A nanobody against the UPF0102 protein BHW58_06005

A tryptophan on a helix marks the binding site on BHW58_06005, a UPF0102 protein from Alphaproteobacteria. Beside it lie a strand and the C-terminal tail. All structures and outcomes here are model predictions, with no experimental test behind them.

Target: MKADAKGHWAEFLARLLFRLKGYRIVAVNYVTGRGTNAGEVDFVACRQNVIVFVEVKQRSSLEKAAYAVKSRQQRRIWRAAEAFLQKHPQYAAFDVRFDAVTVCLPFKIRHLPDAFRF

Starting nanobody: EVQLVESGGGLVQPGGSLRLSCAASGFTVSRALMAWFRQAPGKEREFVAESTPAGRTRYGASVVGRFTMSRDDSKNTVYLQMNSLRAEDTAVYYCAAIALVRPGFYRLYWGQGTLVTVSS

Structure prediction before any mutation:
């Protein structure tokens, strides 16, 4: 299976998990800025007054996927949130969360709320 | 109530310097990601600088080497020192914060902006 197909499947499963938990997907593959100032996030979801910026990680095991990568990935997802919220003022009063979803194909999936902390 | 109040904007000649301040209330700067953005007329808001609670700073490519961001936790204030100013630095400068409001949840706050004009 090509790497692109595995990545698309992992992202699909992650979005499906969020929909089953009652979230609405409001953006997919959001990218902004350039170079070291780029922001990126795999999707954005909301439920009630919470908006969640979600990164999908595909790993060979769920144990390795729980390993946190702090500096570069954290900055990119936070930058995406800054840009997205600036352009979408309807979410100005929403509480913001930064989550990860780890996927071990074909169907092992784990939702990690609040995965990108200071 | 959370507030971010920018000050220090003004008119300055090319090559000059200016220091912006952002005074925060309603949350503690030392526990927040603080940032500066700018918006030139007719353009989208552009990232300028950020400072994390751990003390790391990062700068936009167009300002790196010329701008320095700093914090004064005792005054709950962040600063942007702008040196070697150019005409393209003309913009409204905004202070922004991502602050923890409860475990696992954050809010994004913006200031009102302060105008910087770089012109002969």
């Amino acid at each position: 299976m090509k790497a692109d197909a595995k990545g698309h499947w992992a992202e699909f499963l992650a979005r499906l998990l969020f929909r089953l938990k009652g979230y609405r997907i409001v953006a997919v593959n959001y990218v902004t800025g350039r170079g070291t100032n780029a922001g990126e996030v795999d999707f954005v979801a909301c439920r009630q007054n919470v908006i969640v910026f979600v990164e999908v990680k595909q790993r060979s095991s769920l144990e390795k996927a729980a390993y946190a990568v702090k500096s570069r990935q954290q900055r990119r997802i936070w930058r995406a949130a800054e840009a997205f919220l600036q352009k979408h003022p309807q979410y100005a009063a929403f509480d913001v969360r930064f989550d990860a979803v780890t996927v071990c194909l074909p169907f092992k999936i784990r939702h990690l709320p609040d995965a990108f902390r200071f | 109530e959370v507030q971010l109040v920018e000050s220090g904007g003004g008119l300055v000649q090319p090559g000059g310097s200016l220091r912006l301040s952002c005074a925060a209330s309603g949350f503690t700067v030392s526990r927040a990601l603080m940032a500066w953005f700018r918006q030139a007329p007719g353009k989208e808001r552009e990232f300028v600088a950020e400072s994390t609670p751990a003390g790391r700073t990062r700068y936009g490519a167009s300002v790196v080497g010329r701008f320095t961001m700093s914090r004064d936790d005792s005054k709950n204030t962040v600063y942007l020192q702008m040196n070697s100013l150019r005409a393209e630095d003309t913009a409204v400068y905004y202070c922004a914060a991502i602050a923890l409001v409860r475990p696992g949840f954050y809010r994004l706050y913006w200031g009102q902006g302060t105008l910087v004009t770089v012109s002969s």

Numbering is sequential along each chain and follows no antibody scheme. Mutations are always in the binder, and each variant is built on and compared with the incumbent, the best design so far.

Ile98Tyr + Tyr106Asn changes CDR3. Ile98 rests on target Trp78, while Tyr106 lies against target Trp78, Val96, Phe98 and Phe118 and shares a backbone hydrogen bond with Val96. The variant ranks lower and is dropped. It has no reliable pose, and the effects of the two mutations cannot be separated.

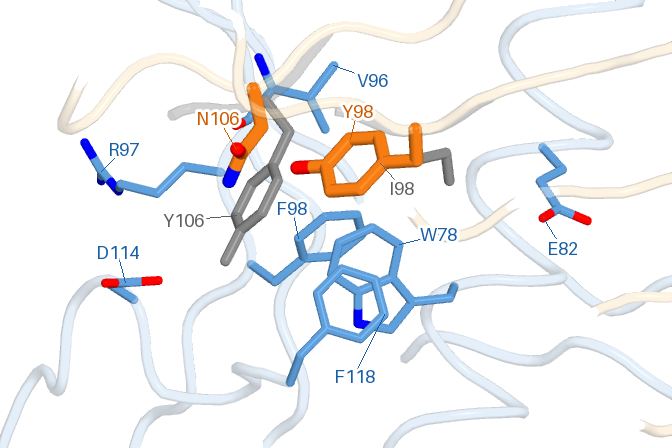
Ile98Tyr + Tyr106Asn laid onto the incumbent's pose near target Trp78, Val96, Phe98 and Phe118, with old side chains gray, new ones orange and target residues blue. Throughout, dashed lines are the polar contacts of just the one model drawn; the description keeps to bonds found in a majority of the models.

Leu108Phe enlarges a CDR3 residue that touches only target Leu85. The modelled interface improves, and this variant becomes the incumbent. The ring reaches target Ala81, Glu82, Leu85, Val96 and Phe98, probably filling space between helix and strand that leucine leaves open.

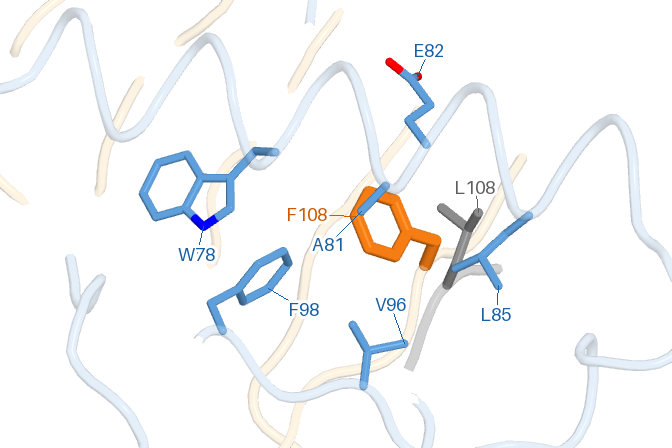
Leu108Phe among target Ala81, Glu82, Leu85, Val96 and Phe98.

Arg58Tyr replaces a CDR2 arginine that lies against target Arg75, two positive charges side by side. The mutation is computed to be favorable and is kept. Tyrosine still leans on Arg75, so relief of repulsion is the likely benefit.

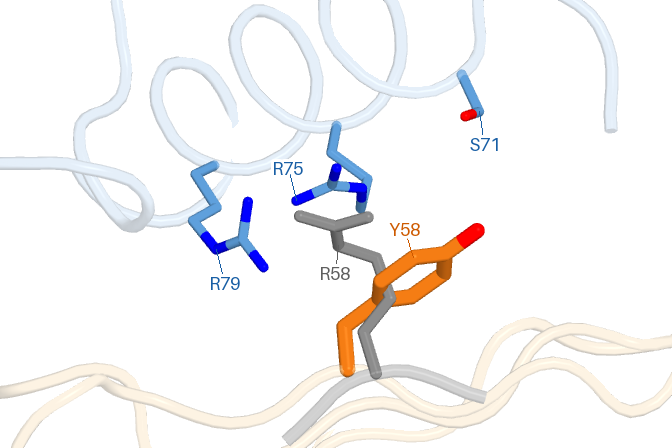
Arg58Tyr beside target Arg75 and Arg79.

Glu50Met + Tyr59Asn + Tyr106Thr spans CDR2 and CDR3. Glu50 touches target Arg75 and forms a salt bridge with Arg79, Tyr59 has no stable contact, and Tyr106 sits on target Val96, Phe98 and Phe118. The variant is far inferior by the score and is discarded. No dependable pose emerges. Losing the salt bridge, the ring at binder position 106, or both could be responsible.

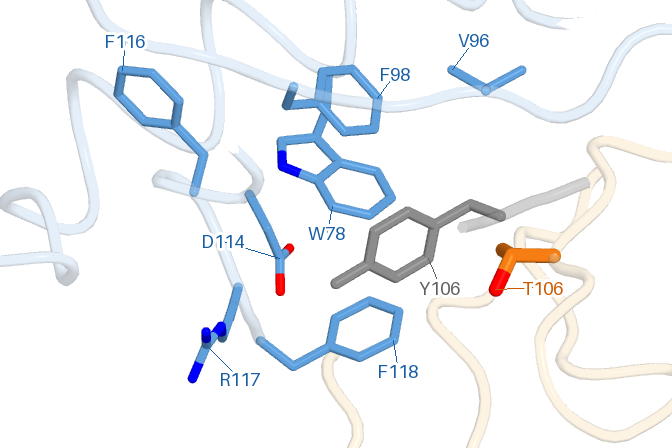
Tyr106Thr laid onto the incumbent's pose near target Val96, Phe98 and Phe118.

Ile98Leu + Val101Ile makes two conservative CDR3 changes. Ile98 contacts target Trp78 and Phe118, and Val101 grazes target Asp95. The variant ranks about level with the incumbent, which stays. Leu98 adds a contact with target Phe98, and Ile101 presses on Asp95, without net benefit.

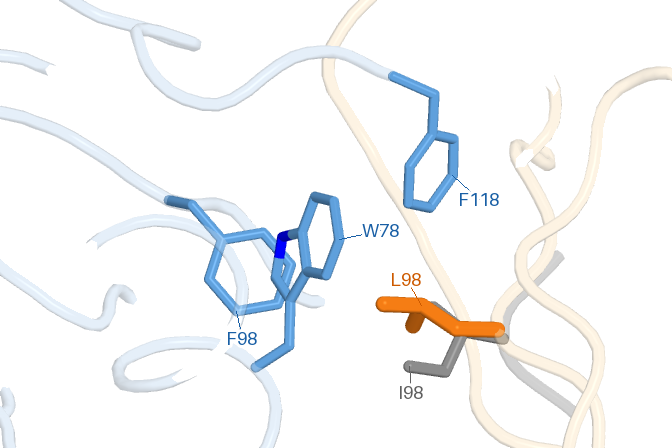
Ile98Leu with target Trp78, Phe98 and Phe118.

Ile98Leu is next made alone, again replacing the isoleucine on target Trp78 and Phe118. It ranks higher and is carried forward. Leucine touches both rings and target Phe98, although binder Phe108 loses touch with target Val96 and Phe98. Leucine's branching may fit this aromatic cluster better, and Val101Ile apparently cancels the gain in the paired variant.

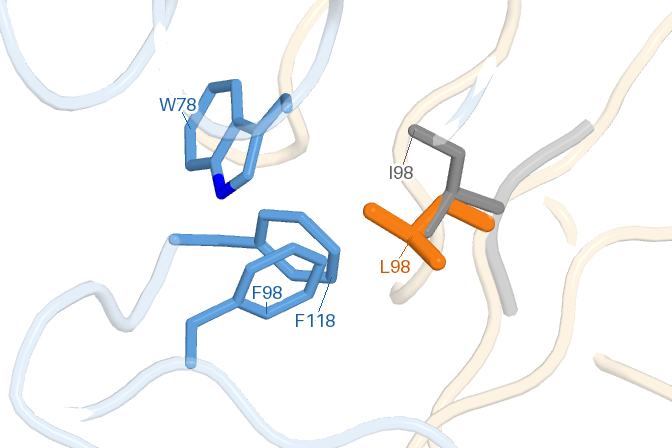
Ile98Leu alone, facing target Trp78, Phe98 and Phe118.

Thr57Leu alters a CDR2 residue with no lasting target contact. The score is essentially unchanged, and threonine stays. Leucine makes no steady contact either, which probably explains the indifference.

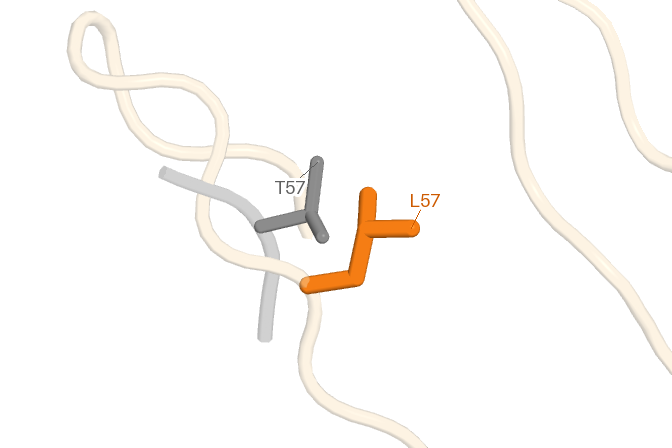
Thr57Leu, with no target residue near enough to be drawn.

Leu33Pro + Tyr106Val combines CDR1 and CDR3 mutations. Leu33 rests on target Trp78 and Phe118. Tyr106 keeps its contacts with target Val96, Phe98 and Phe118 and now also hydrogen-bonds to Asp114. The modelled interface deteriorates sharply, and neither mutation is kept. Pro33 retains both of leucine's partners, whereas Val106 holds the backbone bond but loses Phe118 and Asp114. This points toward the valine, though proline could also strain CDR1.

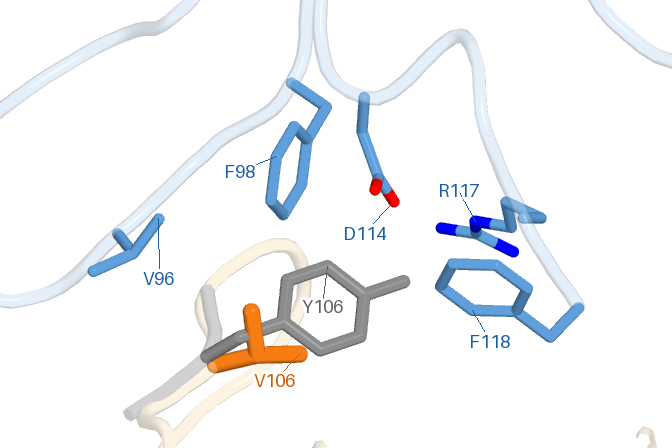
Tyr106Val near target Val96, Phe98, Asp114 and Phe118.

Tyr58Met replaces the CDR2 ring lying on target Arg75. The two designs rank about the same, so tyrosine remains. Methionine only brushes Arg75, which suggests that shedding the original positive charge matters more here than having a ring.

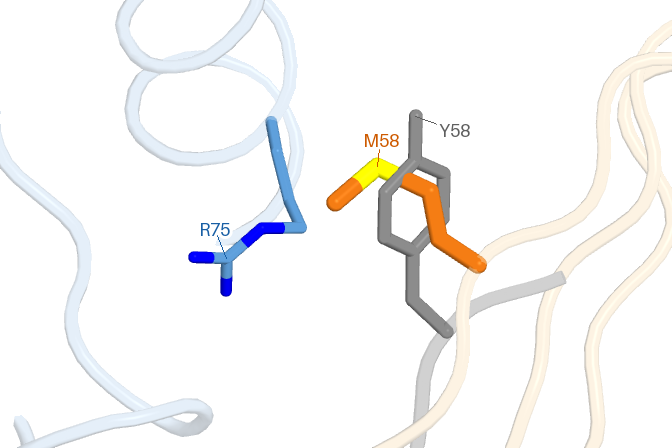
Tyr58Met beside target Arg75.

Arg102Tyr + Tyr106Leu returns to CDR3. Arg102 forms a salt bridge with target Asp95, and Tyr106 spans target Val96, Phe98, Asp114 and Phe118. The pair is computed to be highly unfavorable and is dropped. The model finds no trustworthy pose. A charge pair and an aromatic ring disappear together, so neither can be singled out.

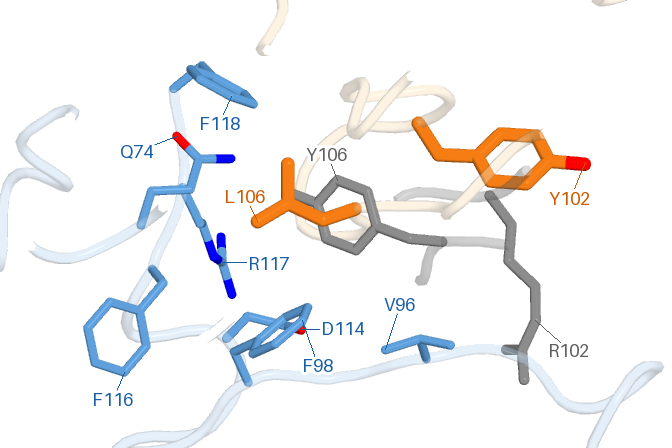
Arg102Tyr + Tyr106Leu, with target Val96, Phe98, Asp114 and Phe118.

Leu100Glu + Gly104Ser adds polar groups to CDR3. Leu100 has no steady partner, and Gly104 only skims target Val96, Arg97 and Asp114. Superior by the score, this variant becomes the incumbent. Glu100 forms a salt bridge with target Arg117, despite lying near the like-charged Asp114, and Ser104 hydrogen-bonds to Asp114. Either or both may help secure the target's tail.

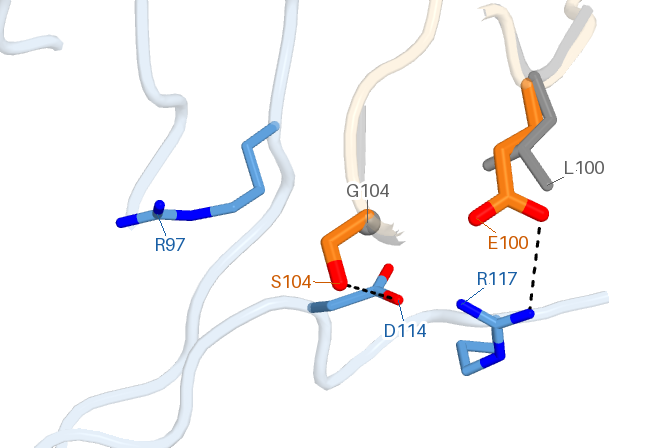
Leu100Glu + Gly104Ser near target Arg97, Asp114 and Arg117.

Glu50Pro removes the CDR2 acid that touches target Arg75 and pairs with Arg79. The variant ranks far lower and is set aside. Its pose is unresolved. Proline cannot form the salt bridge and may also distort the binder's strand, so charge need not be the whole explanation.

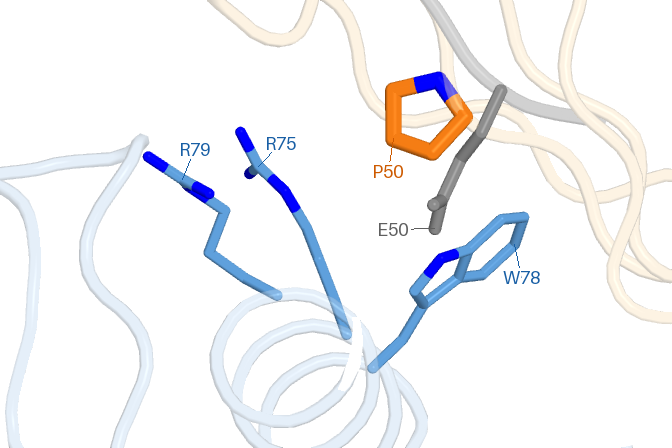
Glu50Pro near target Arg75, Trp78 and Arg79.

Ser104Asp replaces the CDR3 serine that hydrogen-bonds to target Asp114. The modelled interface deteriorates greatly, and serine stays. The hydrogen bond is lost, two carboxylates sit together, and the pose shifts. Repulsion is the likely cause.

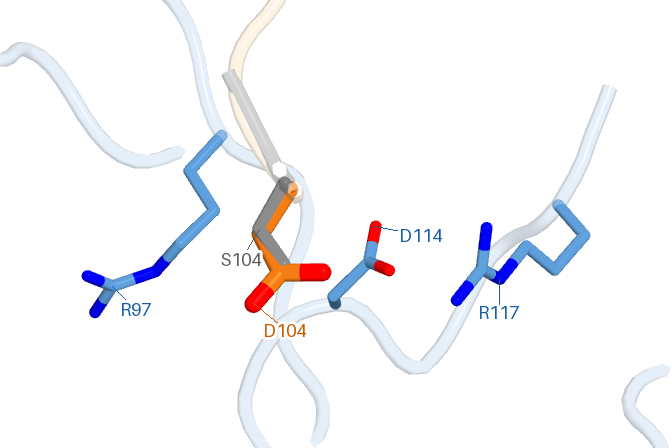
Ser104Asp with target Arg97, Asp114 and Arg117.

Tyr106Met changes only the CDR3 tyrosine, which here contacts target Phe98 and Phe118, hydrogen-bonds to Asp114 and Arg117, and pairs with the Val96 backbone. The result is far inferior by the score and is not kept. Methionine preserves the backbone bond and touches Phe98, Arg117 and Phe118, but loses the other two hydrogen bonds. A flexible hydrophobic chain appears to be a poor substitute for a rigid ring with a hydroxyl.

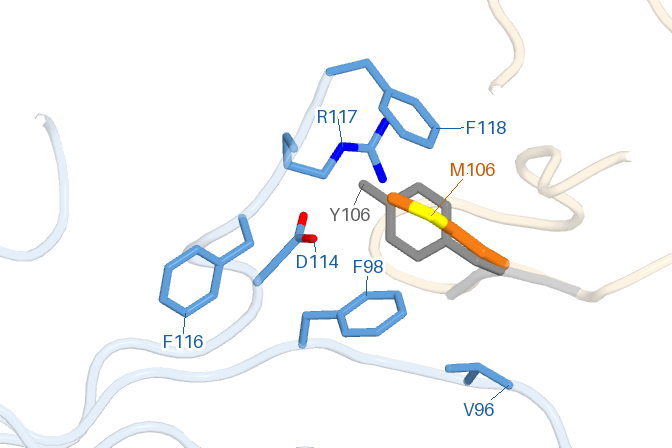
Tyr106Met among target Val96, Phe98, Asp114, Arg117 and Phe118.

Leu98Gly strips the CDR3 side chain that sits among target Trp78, Phe98 and Phe118. It is computed to be unfavorable, so leucine is retained. Glycine scarcely reaches Trp78. Binder Tyr106 gains a contact with that ring, but this presumably does not make up for the hollow left behind.

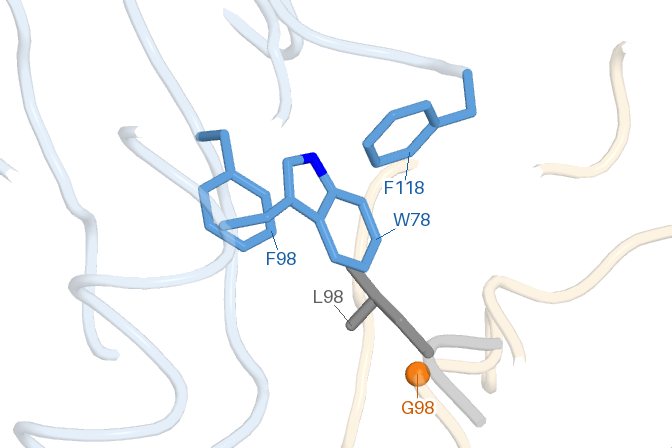
Leu98Gly beside target Trp78, Phe98 and Phe118.

Arg31Thr + Ala99Val + Phe105Tyr changes CDR1 and CDR3. Arg31 grazes target Phe118, Ala99 has no stable contact, and Phe105 lies across target Val50, Asp95 and Arg97. The variant ranks higher and takes over as incumbent. Tyr105 keeps those partners and adds a hydrogen bond to Arg97, while Thr31 and Val99 gain no contacts. The new bond is a plausible reason, but no variant isolates it.

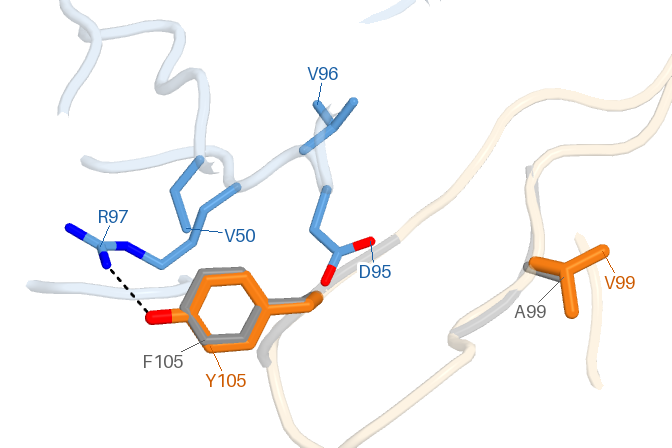
Ala99Val + Phe105Tyr, with target Val50, Asp95, Val96 and Arg97.

Phe108Glu replaces the CDR3 ring that now touches target Ala81, Glu82, Leu85 and Phe98. The variant ranks much lower, and phenylalanine stays. No credible pose is found. A carboxylate would probably be costly in this largely hydrophobic pocket, especially next to Glu82.

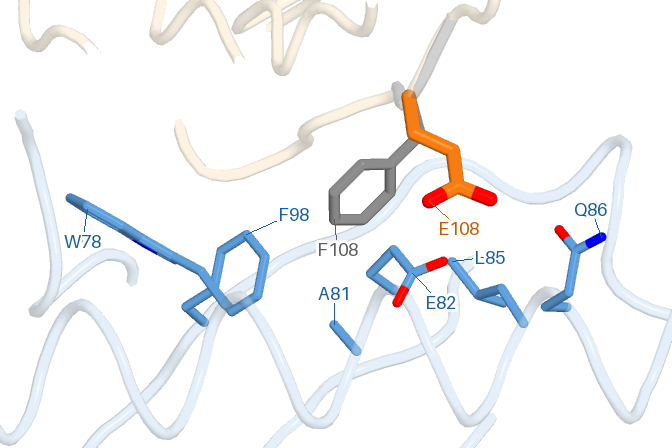
Phe108Glu laid onto the incumbent's pose near target Ala81, Glu82, Leu85 and Phe98.

Tyr106Gln puts an amide in place of the CDR3 ring that contacts target Val96, Phe98 and Phe118 and hydrogen-bonds to Asp114 and Arg117. The modelled interface deteriorates, and the incumbent stands. Only the backbone bond to Val96 survives, so polarity alone seems insufficient. The contacts do not explain why the drop is smaller than with methionine.

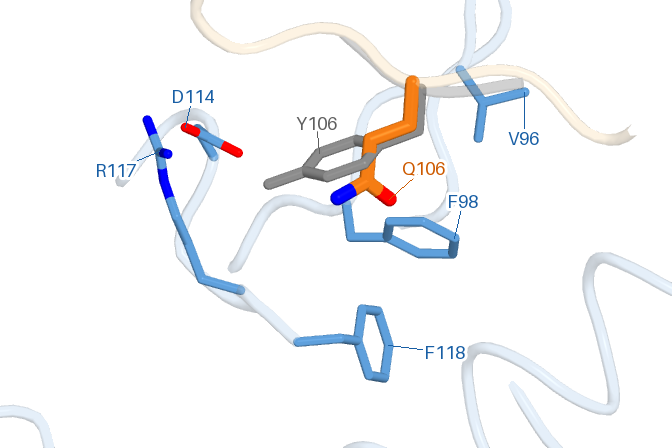
Tyr106Gln near target Val96, Phe98, Asp114, Arg117 and Phe118.

The best design overall carries Arg31Thr + Arg58Tyr + Ile98Leu + Ala99Val + Leu100Glu + Gly104Ser + Phe105Tyr + Leu108Phe. It ranks far higher than the starting nanobody, and its interface is predicted with confidence.

Final nanobody: EVQLVESGGGLVQPGGSLRLSCAASGFTVSTALMAWFRQAPGKEREFVAESTPAGRTYYGASVVGRFTMSRDDSKNTVYLQMNSLRAEDTAVYYCAALVEVRPSYYRFYWGQGTLVTVSS

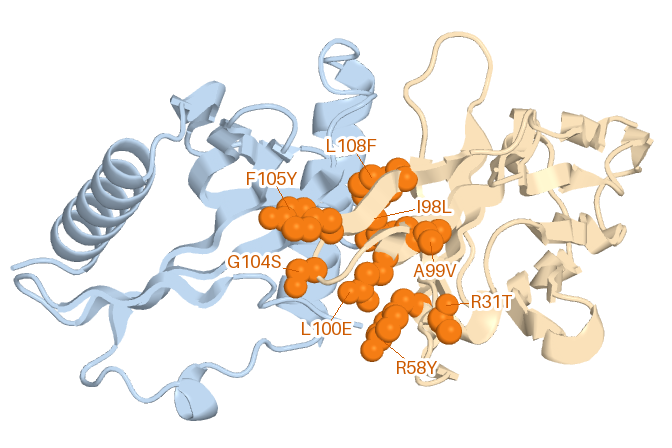
The whole final complex, with the target pale blue, the binder pale orange and side chains that differ from the start as orange spheres.

The predictions favor a binder whose CDR3 covers the target's aromatic cluster of Trp78, Phe98 and Phe118. Binder position 106 wants tyrosine, which combines ring packing with hydrogen bonds to the tail while its backbone pairs with target Val96. Every variant lacking it ranks lower. Position 98 does best with leucine, and position 108 with phenylalanine between the target's helix and strand.

Around this core, the predictions favor polar groups matched to the target's charges: binder Glu50 by target Arg79, an uncharged residue at binder position 58 by target Arg75, and binder Ser104 by target Asp114. Binder Glu100, Arg102 and Tyr105 meet target Arg117, Asp95 and Arg97, respectively, though their individual worth is untested. The changes to avoid are losing Tyr106, emptying position 98, and placing proline at 50, arginine at 58 or an acid at 104 or 108.